# Side-chain swaps in a minibinder against a bacterial OB-fold protein

The target is a bacterial nucleic acid binding protein of the OB-fold, tRNA/helicase type.

Target sequence: MKTFPKLMLLFGLTFLLLTSSSWAQGRTASRADRGRIHYSTLYKPETVEKIRGEVVSLGKTISGNGRDMCEYLTLKTSKGNVWVILKPQSYKPAVNLNIKPSDQLEITGSRIMLPGKTSLIAAKVQIGNDIMLLRDVKTGRPAWAVGDDWHVR

Starting binder sequence: SELEKEIEEDVETIVNDVADLLSSGENIDVFLPWPGGESEVNVLDPNAKENLVEAFVNYFHSDLSEEQRALIYEEALRQAEEKLAEIAAAQ

Here is the predicted structure of the unmutated complex.
Amino acid sequence: MKTFPKLMLLFGLTFLLLTSSSWAQGRTASRADRGRIHYSTLYKPETVEKIRGEVVSLGKTISGNGRDMCEYLTLKTSKGNVWVILKPQSYKPAVNLNIKPSDQLEITGSRIMLPGKTSLIAAKVQIGNDIMLLRDVKTGRPAWAVGDDWHVR
Amino acid sequence: SELEKEIEEDVETIVNDVADLLSSGENIDVFLPWPGGESEVNVLDPNAKENLVEAFVNYFHSDLSEEQRALIYEEALRQAEEKLAEIAAAQ
């Protein structure tokens, strides 16, 4: 049995339209762009560093395409915890590490500014002798990119 | 209206994402930054369903008022509960 919008949704949407003074008059950004974080745009070769630490937790956030979840981890380092952005969950690298809490990692990536978090966009992740490549270290080009406009997609 | 259609599509996306996260049973954190703040929810927390729906609604509808987001939240939560019940019944 399909679920229909309830009276509350229909009533609430009418109320939304009546109380919103600017929604119909040209929003400053499209809804498709609004909550998207374009990590490839934020990657900066000049902030690339190598860090080492222990995985504390695994997580997901929204990718730059707004529809795919993006994997991250929290890495405990000697200088504090670092929030490490990895890849879209849909991307399957040639060497896919099965990263778990307590794993000891070496990560090369670009340090970036995110609200309330010391953060790194990973280009290369290493456990022992196994290396997972995510981005070109020098440019930040993601392994899942198609074409030359990857910074703005 | 175009806005109403966009909100309905966003709610459908939110419901599917929340249901997928909760039905996974994985111990993962979900982080959603938005202009009004940020949300971090562990999937296994006792109130994860409510907190995830709220986090996604804030993320997707950051351009709307708190009153507008509260109305969307109530409908999205209701639909998420229906979706989770459907998944449980199919298992």
């Amino acid at each position: 049995m399909k679920t229909f919008p309830k009276l509350m949704l229909l009533f609430g949407l009418t109320f939304l339209l009546l109380t919103s003074s600017s929604w119909a008059q040209g929003r400053t950004a499209s809804r498709a762009d609004r909550g998207r974080i374009h990590y490839s745009t934020l990657y900066k070769p000049e902030t690339v560093e190598k860090i080492r630490g222990e995985v504390v937790s695994l997580g997901k956030t929204i990718s730059g395409n707004g529809r795919d979840m993006c994997e991250y981890l929290t890495l405990k380092t000697s200088k504090g915890n670092v929030w490490v952005i990895l890849k879209p969950q849909s991307y399957k690298p040639a060497v896919n590490l099965n990263i778990k809490p307590s794993d000891q990692l070496e990560i090369t990536g670009s340090r970036i500014m995110l609200p309330g978090k010391t953060s790194l966009i990973a280009a290369k992740v290493q456990i022992g002798n196994d290396i997972m490549l995510l981005r070109d270290v020098k440019t930040g080009r993601p392994a899942w990119a198609v074409g030359d406009d990857w910074h703005v997609r | 209206s175009e806005l109403e259609k966009e909100i309905e599509e966003d709610v459908e996306t939110i419901v599917n994402d929340v249901a997928d996260l909760l039905s996974s049973g994985e111990n993962i954190d979900v982080f959603l930054p938005w202009p009004g703040g940020e949300s971090e929810v562990n999937v296994l927390d006792p109130n994860a369903k409510e907190n995830l729906v709220e986090a996604f609604v804030n993320y997707f509808h950051s351009d709307l008022s708190e009153e507008q987001r509260a109305l969307i939240y109530e409908e999205a939560l209701r639909q998420a509960e229906e979706k989770l019940a459907e998944i449980a019944a199919a298992q």

Every structure and binding effect described here is a computed estimate, and none has been measured.

## P33Y and L64F

In the starting binder, P33 lies in the first strand and grazes target I37 and T61, while loop residue L64 only brushes target R31. Swapping them for tyrosine and phenylalanine brings a predicted gain, and this mutant becomes the incumbent, the design to beat.

Y33 rests against target I37 and P115, and F64 against target W23 and R27. The binder shifts, giving up some contacts while its Y59 finds a hydrogen bond to the backbone of target G64. The rings probably fill space that the smaller side chains left open, though their contributions cannot be separated.

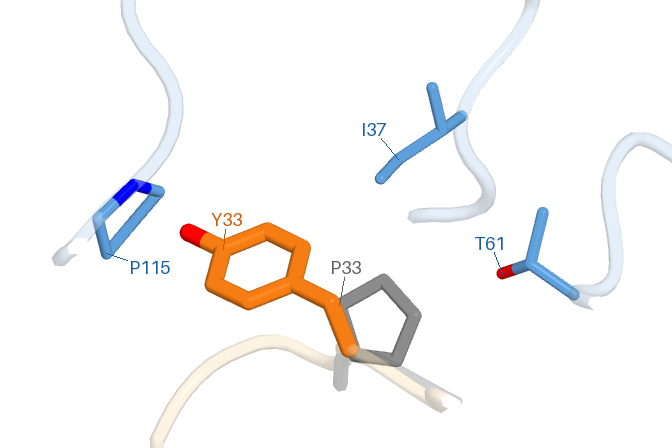
P33Y beside target I37, T61 and P115, with the old side chain in gray, the new one in orange and target residues in blue. Here and below, any dashes link polar atoms that lie close in one sampled model; the text counts only contacts that most of the models share.

## F31Y and Q68E

The backbone of binder F31, in the first strand, hydrogen bonds to target K60 and T61, and its ring lies against target Y72, W83 and K117. Q68, in the third helix, touches target L16. The double swap yields another predicted gain, and both changes carry forward.

Y31 keeps the contacts of the phenylalanine, with no evident new partner for its hydroxyl. E68 meets target W23 and forms a salt bridge with target R27, while binder D63 switches from R27 to R31. An added acid plausibly suits this arginine-rich stretch, but neither swap is tested alone.

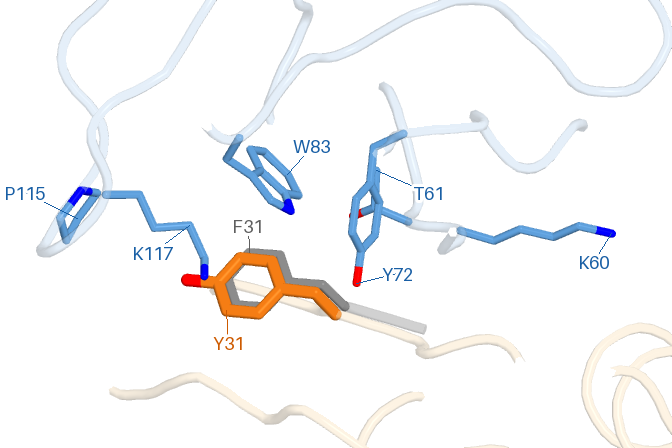
F31Y among target K60, T61, Y72, W83 and K117.

## F60L and F64M

Both swaps replace a binder ring with an aliphatic side chain. F60, in the second helix, contacts target I62 and G66 and makes a backbone hydrogen bond to target R31. F64 now lies against target R27 and R31. The result is a large predicted loss, so the incumbent stays.

L60 is left with a backbone hydrogen bond to target R34, and M64 reaches only R27. The binder moves, and its L21, L32 and Y59 lose contacts too. One or both rings may be needed to seat it, since flat aromatic faces pack well against arginine and hydrophobic side chains.

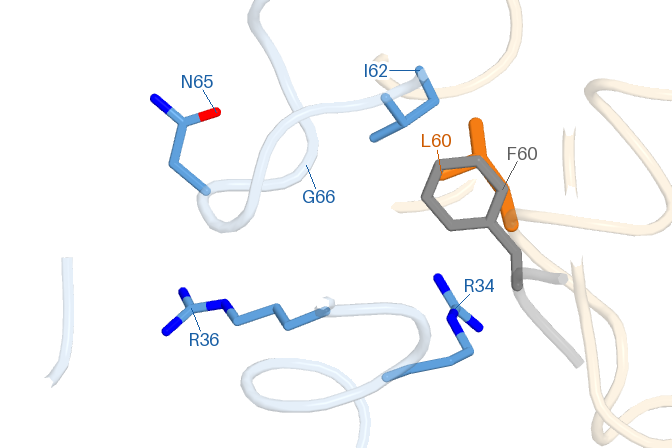
F60L near target R34, R36, I62 and G66.

## E6H and D63N

Binder E6, in the first helix, and D63, in the loop after the second, both form salt bridges with target R31. D63 also touches target R34. Replacing them with histidine and asparagine causes a large predicted loss, and the mutant is set aside.

Its placement on the target is too uncertain for new contacts to be read. A reasonable inference is that removing both negative charges leaves this cluster of arginines poorly compensated.

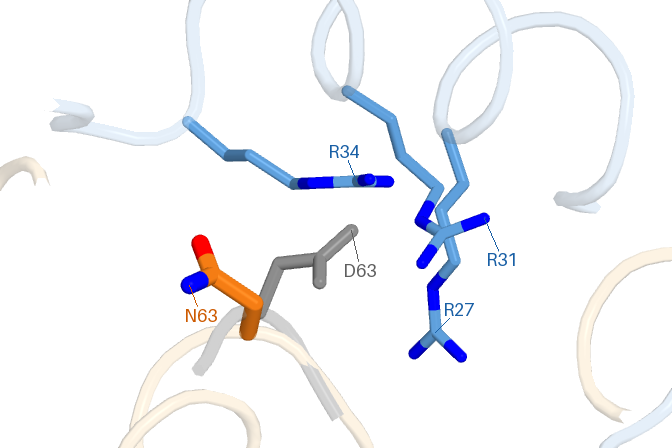
D63N near target R27, R31 and R34, with the mutant laid onto the incumbent's pose.

## Y31V and E68M

Here valine replaces binder Y31, which lies against target Y72, W83 and K117, and methionine replaces E68, the partner of target W23 and R27. A large predicted loss follows, leaving the incumbent in place.

V31 preserves the backbone hydrogen bonds but no longer reaches W83, and M68 trades its predecessor's partners for target L16. Binder D29 also loses its backbone bond to target L58. Added contacts from binder Y33 do not compensate. The missing ring is a plausible cause, although the lost charge may contribute.

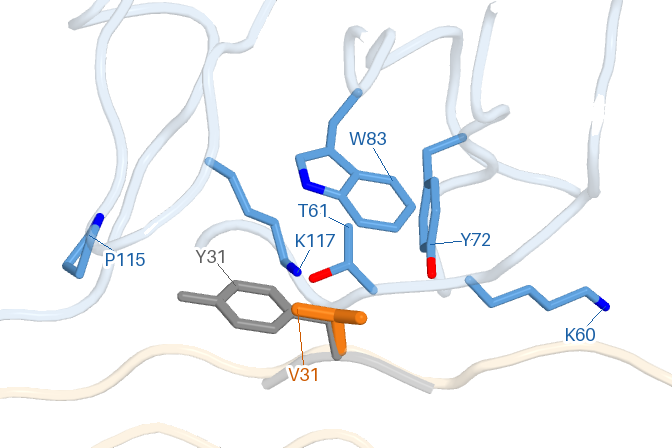
Y31V among target K60, T61, Y72, W83 and K117.

## E8N and E82D

Binder E8, in the first helix, skims target L9, and E82, in the third, skims target M1. With asparagine and aspartate in their places, predicted binding is essentially unchanged, and the swaps are not kept.

N8 just reaches target L13, and D82 has no consistent partner. Both positions seem too peripheral for these changes to matter.

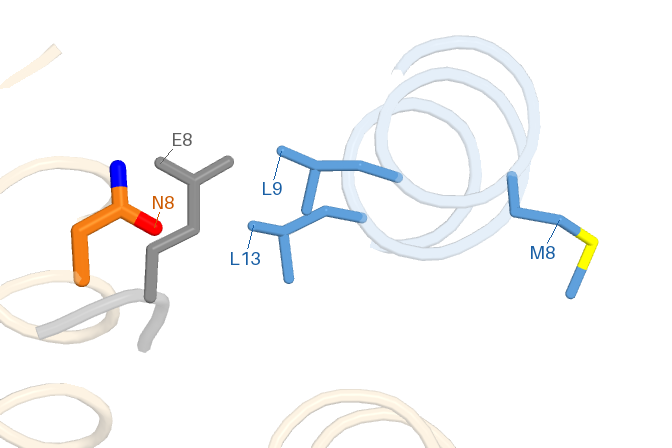
E8N near target M8, L9 and L13.

## E6D and E82R

This mutant shortens binder E6, which both leans on target R31 and pairs with its charge, and reverses the charge of E82, near target M1. The prediction holds level, so the incumbent remains.

D6 loses the packing but keeps the salt bridge, suggesting that either acid serves here. R82 finds no lasting contact, as expected of a position at the margin.

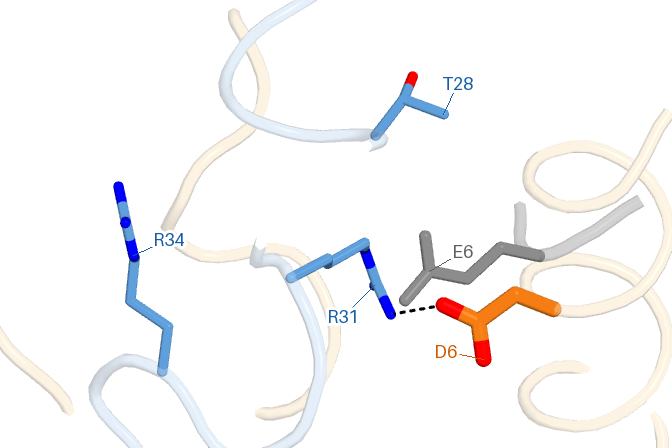
E6D beside target T28, R31 and R34.

## V30Y and F64D

Binder V30, in the first strand, lightly touches target K60, M69 and Y72, while F64 rests on target R27 and R31. Tyrosine at the first site and aspartate at the second produce a large predicted loss, and neither is retained.

The new contacts look attractive: Y30 meets target K60, T61 and M69, and D64 forms salt bridges with both arginines. Yet the binder shifts, and its F56 comes away from target I62 and M69. The bulky tyrosine may displace that hydrophobic packing, or charge may be a poor substitute for the ring at 64.

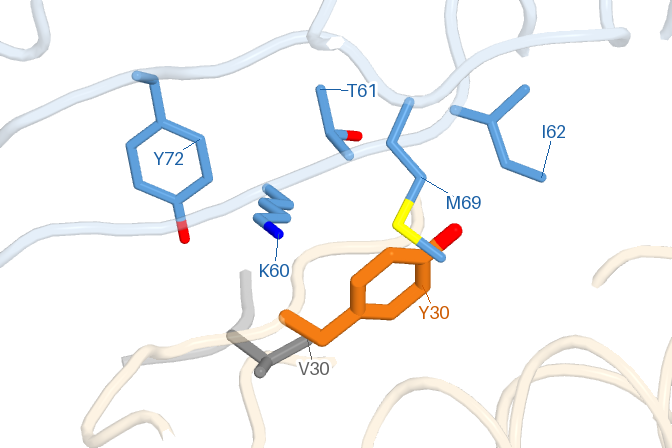
V30Y among target K60, T61, I62, M69 and Y72.

## H61L and L71K

Binder loop residue H61 has a glancing contact with target R31, and L71, in the third helix, has no regular partner in this model. Changing them to leucine and lysine gives neither a predicted gain nor a loss, and the incumbent stands.

L61 brushes target R27, and K71 brushes target L16 and T19. Binder E6 leaves target R31 and, along with D10, pairs with R27. The acids appear able to exchange arginine partners at little cost.

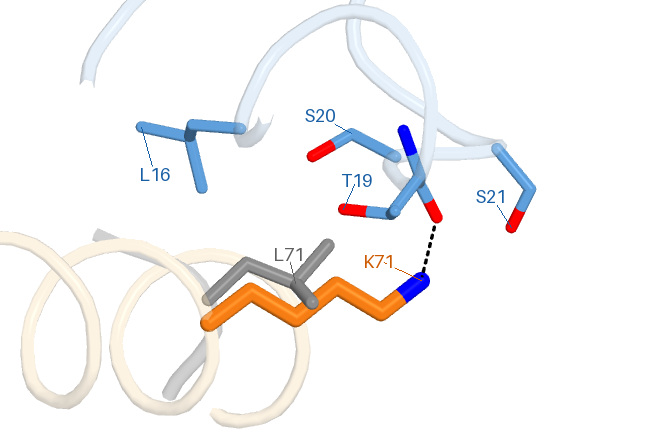
L71K near target L16, T19, S20 and S21, with the old binder laid onto the new pose.

## V30A and Y59V

These swaps shrink two binder residues. V30 sits at the edge of target K60, M69 and Y72. Y59, in the second helix, lies against target R36 and I62 and hydrogen bonds to the backbone of target G64. The predicted loss is large, and the mutant goes no further.

A30 still grazes K60 and Y72, but V59 keeps only I62, and binder F56 loses target M69. Valine has neither the reach nor the hydroxyl of tyrosine, making Y59V the likelier cause. Still, both mutants altered at position 30 fare badly, so V30 may matter too.

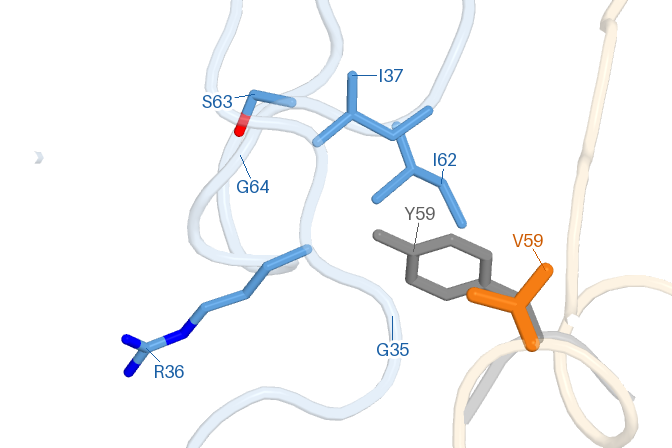
Y59V near target G35, R36, I37, I62 and G64.

## D29A and E82D

Binder D29, in the first strand, pairs backbone to backbone with target L58 and K60. Its swap to alanine comes with the shortening of E82, which skims target M1. No appreciable change is predicted, and the incumbent is retained.

A29 makes the same hydrogen bonds, D82 again lacks a stable partner, and binder E26 picks up a salt bridge with target K60. Strand pairing uses main-chain atoms, which probably explains why the side chain at 29 is dispensable.

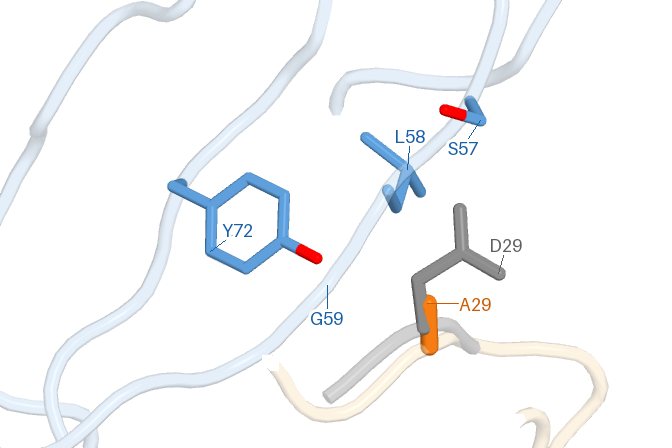
D29A alongside target S57, L58, G59 and Y72.

## Y33V

In the incumbent, the ring of binder Y33 rests on target P115. Swapping it alone for valine delivers a predicted gain, and this mutant takes over as incumbent.

V33 packs against target I37 instead. Valine favors strand conformations, and its compact hydrophobic side chain may fit beside the isoleucine better than a large ring does. The earlier gain evidently did not require an aromatic residue at this position.

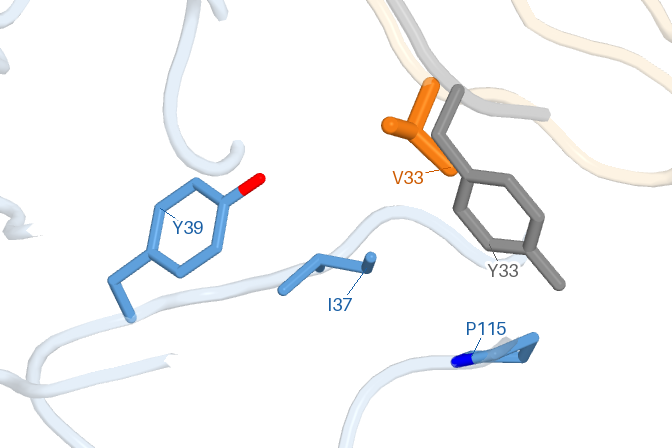
Y33V near target I37, Y39 and P115.

## E4H and V33L

Binder E4, in the first helix, hydrogen bonds to target T14, and V33 touches target I37. Histidine and leucine leave the prediction about where it was, so neither is adopted.

H4 exchanges the hydrogen bond for contact with target F15, while L33 stays on I37. Unless the two effects cancel, position 33 seems to accept either aliphatic residue.

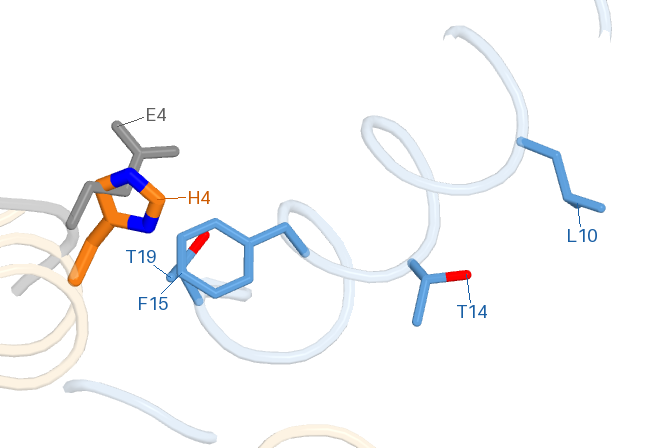
E4H near target L10, T14, F15 and T19.

## E68D and E75R

In the binder's third helix, E68 touches target L16 and W23 and pairs with target R27, while E75 lies against target L9. The mutant with aspartate and arginine comes out roughly even in predicted binding and does not replace the incumbent.

D68 retains only W23, which R75 also brushes. The binder shifts, and its E6 forms salt bridges with target R27 and R34, perhaps offsetting those lost by residues 63 and 68. The bridge from position 68 therefore looks replaceable.

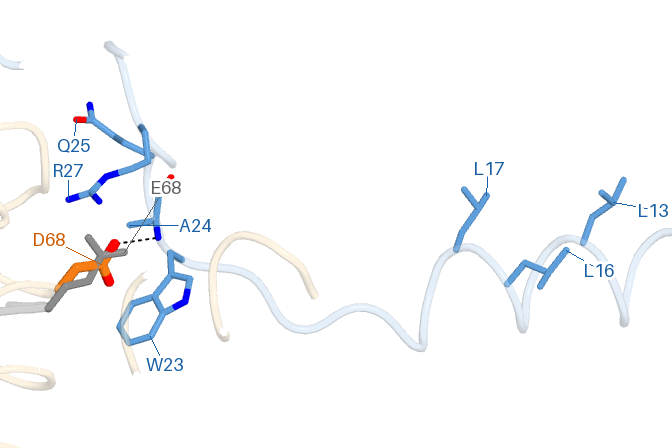
E68D near target L16, L17, W23 and R27.

## Q79W

Binder Q79, in the third helix, contacts target K6. A swap to tryptophan is neutral in the prediction and is not carried forward.

W79 lies against target P5 and L9 instead. This new hydrophobic contact brings no evident benefit, and the contacts alone do not explain why.

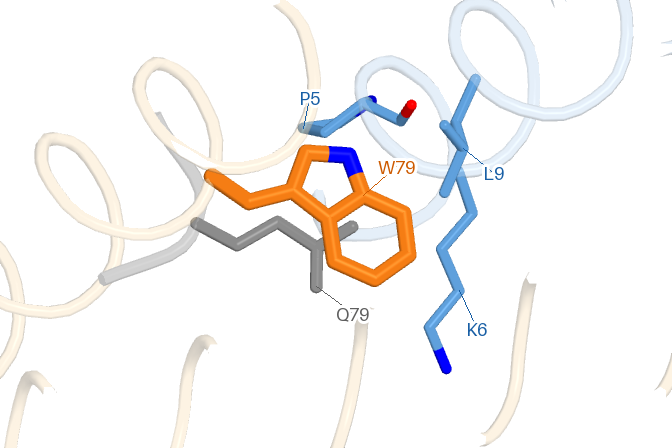
Q79W beside target P5, K6 and L9.

## The resulting design

The best design overall is the Y33V mutant, which differs from the start by F31Y, P33V, L64F and Q68E. Together these give a large predicted gain and a confidently modelled interface.

Final binder sequence: SELEKEIEEDVETIVNDVADLLSSGENIDVYLVWPGGESEVNVLDPNAKENLVEAFVNYFHSDFSEEERALIYEEALRQAEEKLAEIAAAQ

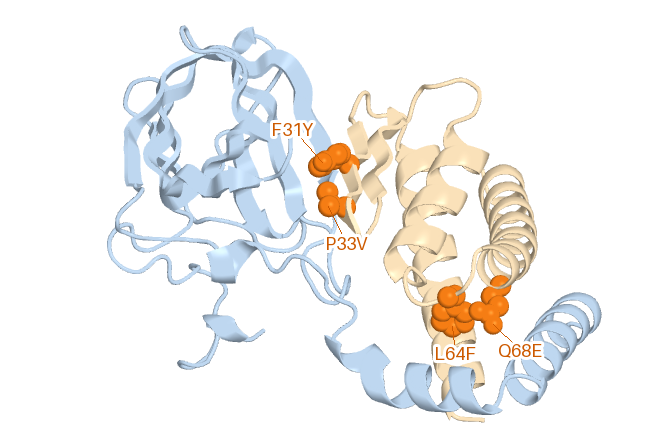
The final complex, with the target in pale blue, the binder in pale orange and the side chains that differ from the start as orange spheres.

## What this target wants from a binder

The predictions favor a binder strand that pairs through its backbone, at positions 29 and 31, with target L58, K60 and T61. The side chain at 29 can be small, whereas 31 appears to need a ring that reaches target Y72, W83 and K117. Position 33 does best with valine or leucine against target I37.

They also favor an aromatic group of binder residues: F56, Y59 and F60 around target I62, and F64 against target R27 and R31. Acids at binder positions 6, 10, 63 and 68 complement the target's arginines, though individual pairings can change. Binder positions 8, 61, 71, 79 and 82 tolerate the swaps tried without offering a predicted gain.

The changes to avoid are replacing the rings at 31, 59, 60 or 64 with non-aromatic residues, removing the charges at 6 and 63 together, and moving away from valine at 30. Each warning comes from double mutants, so the blame on any single position remains an inference.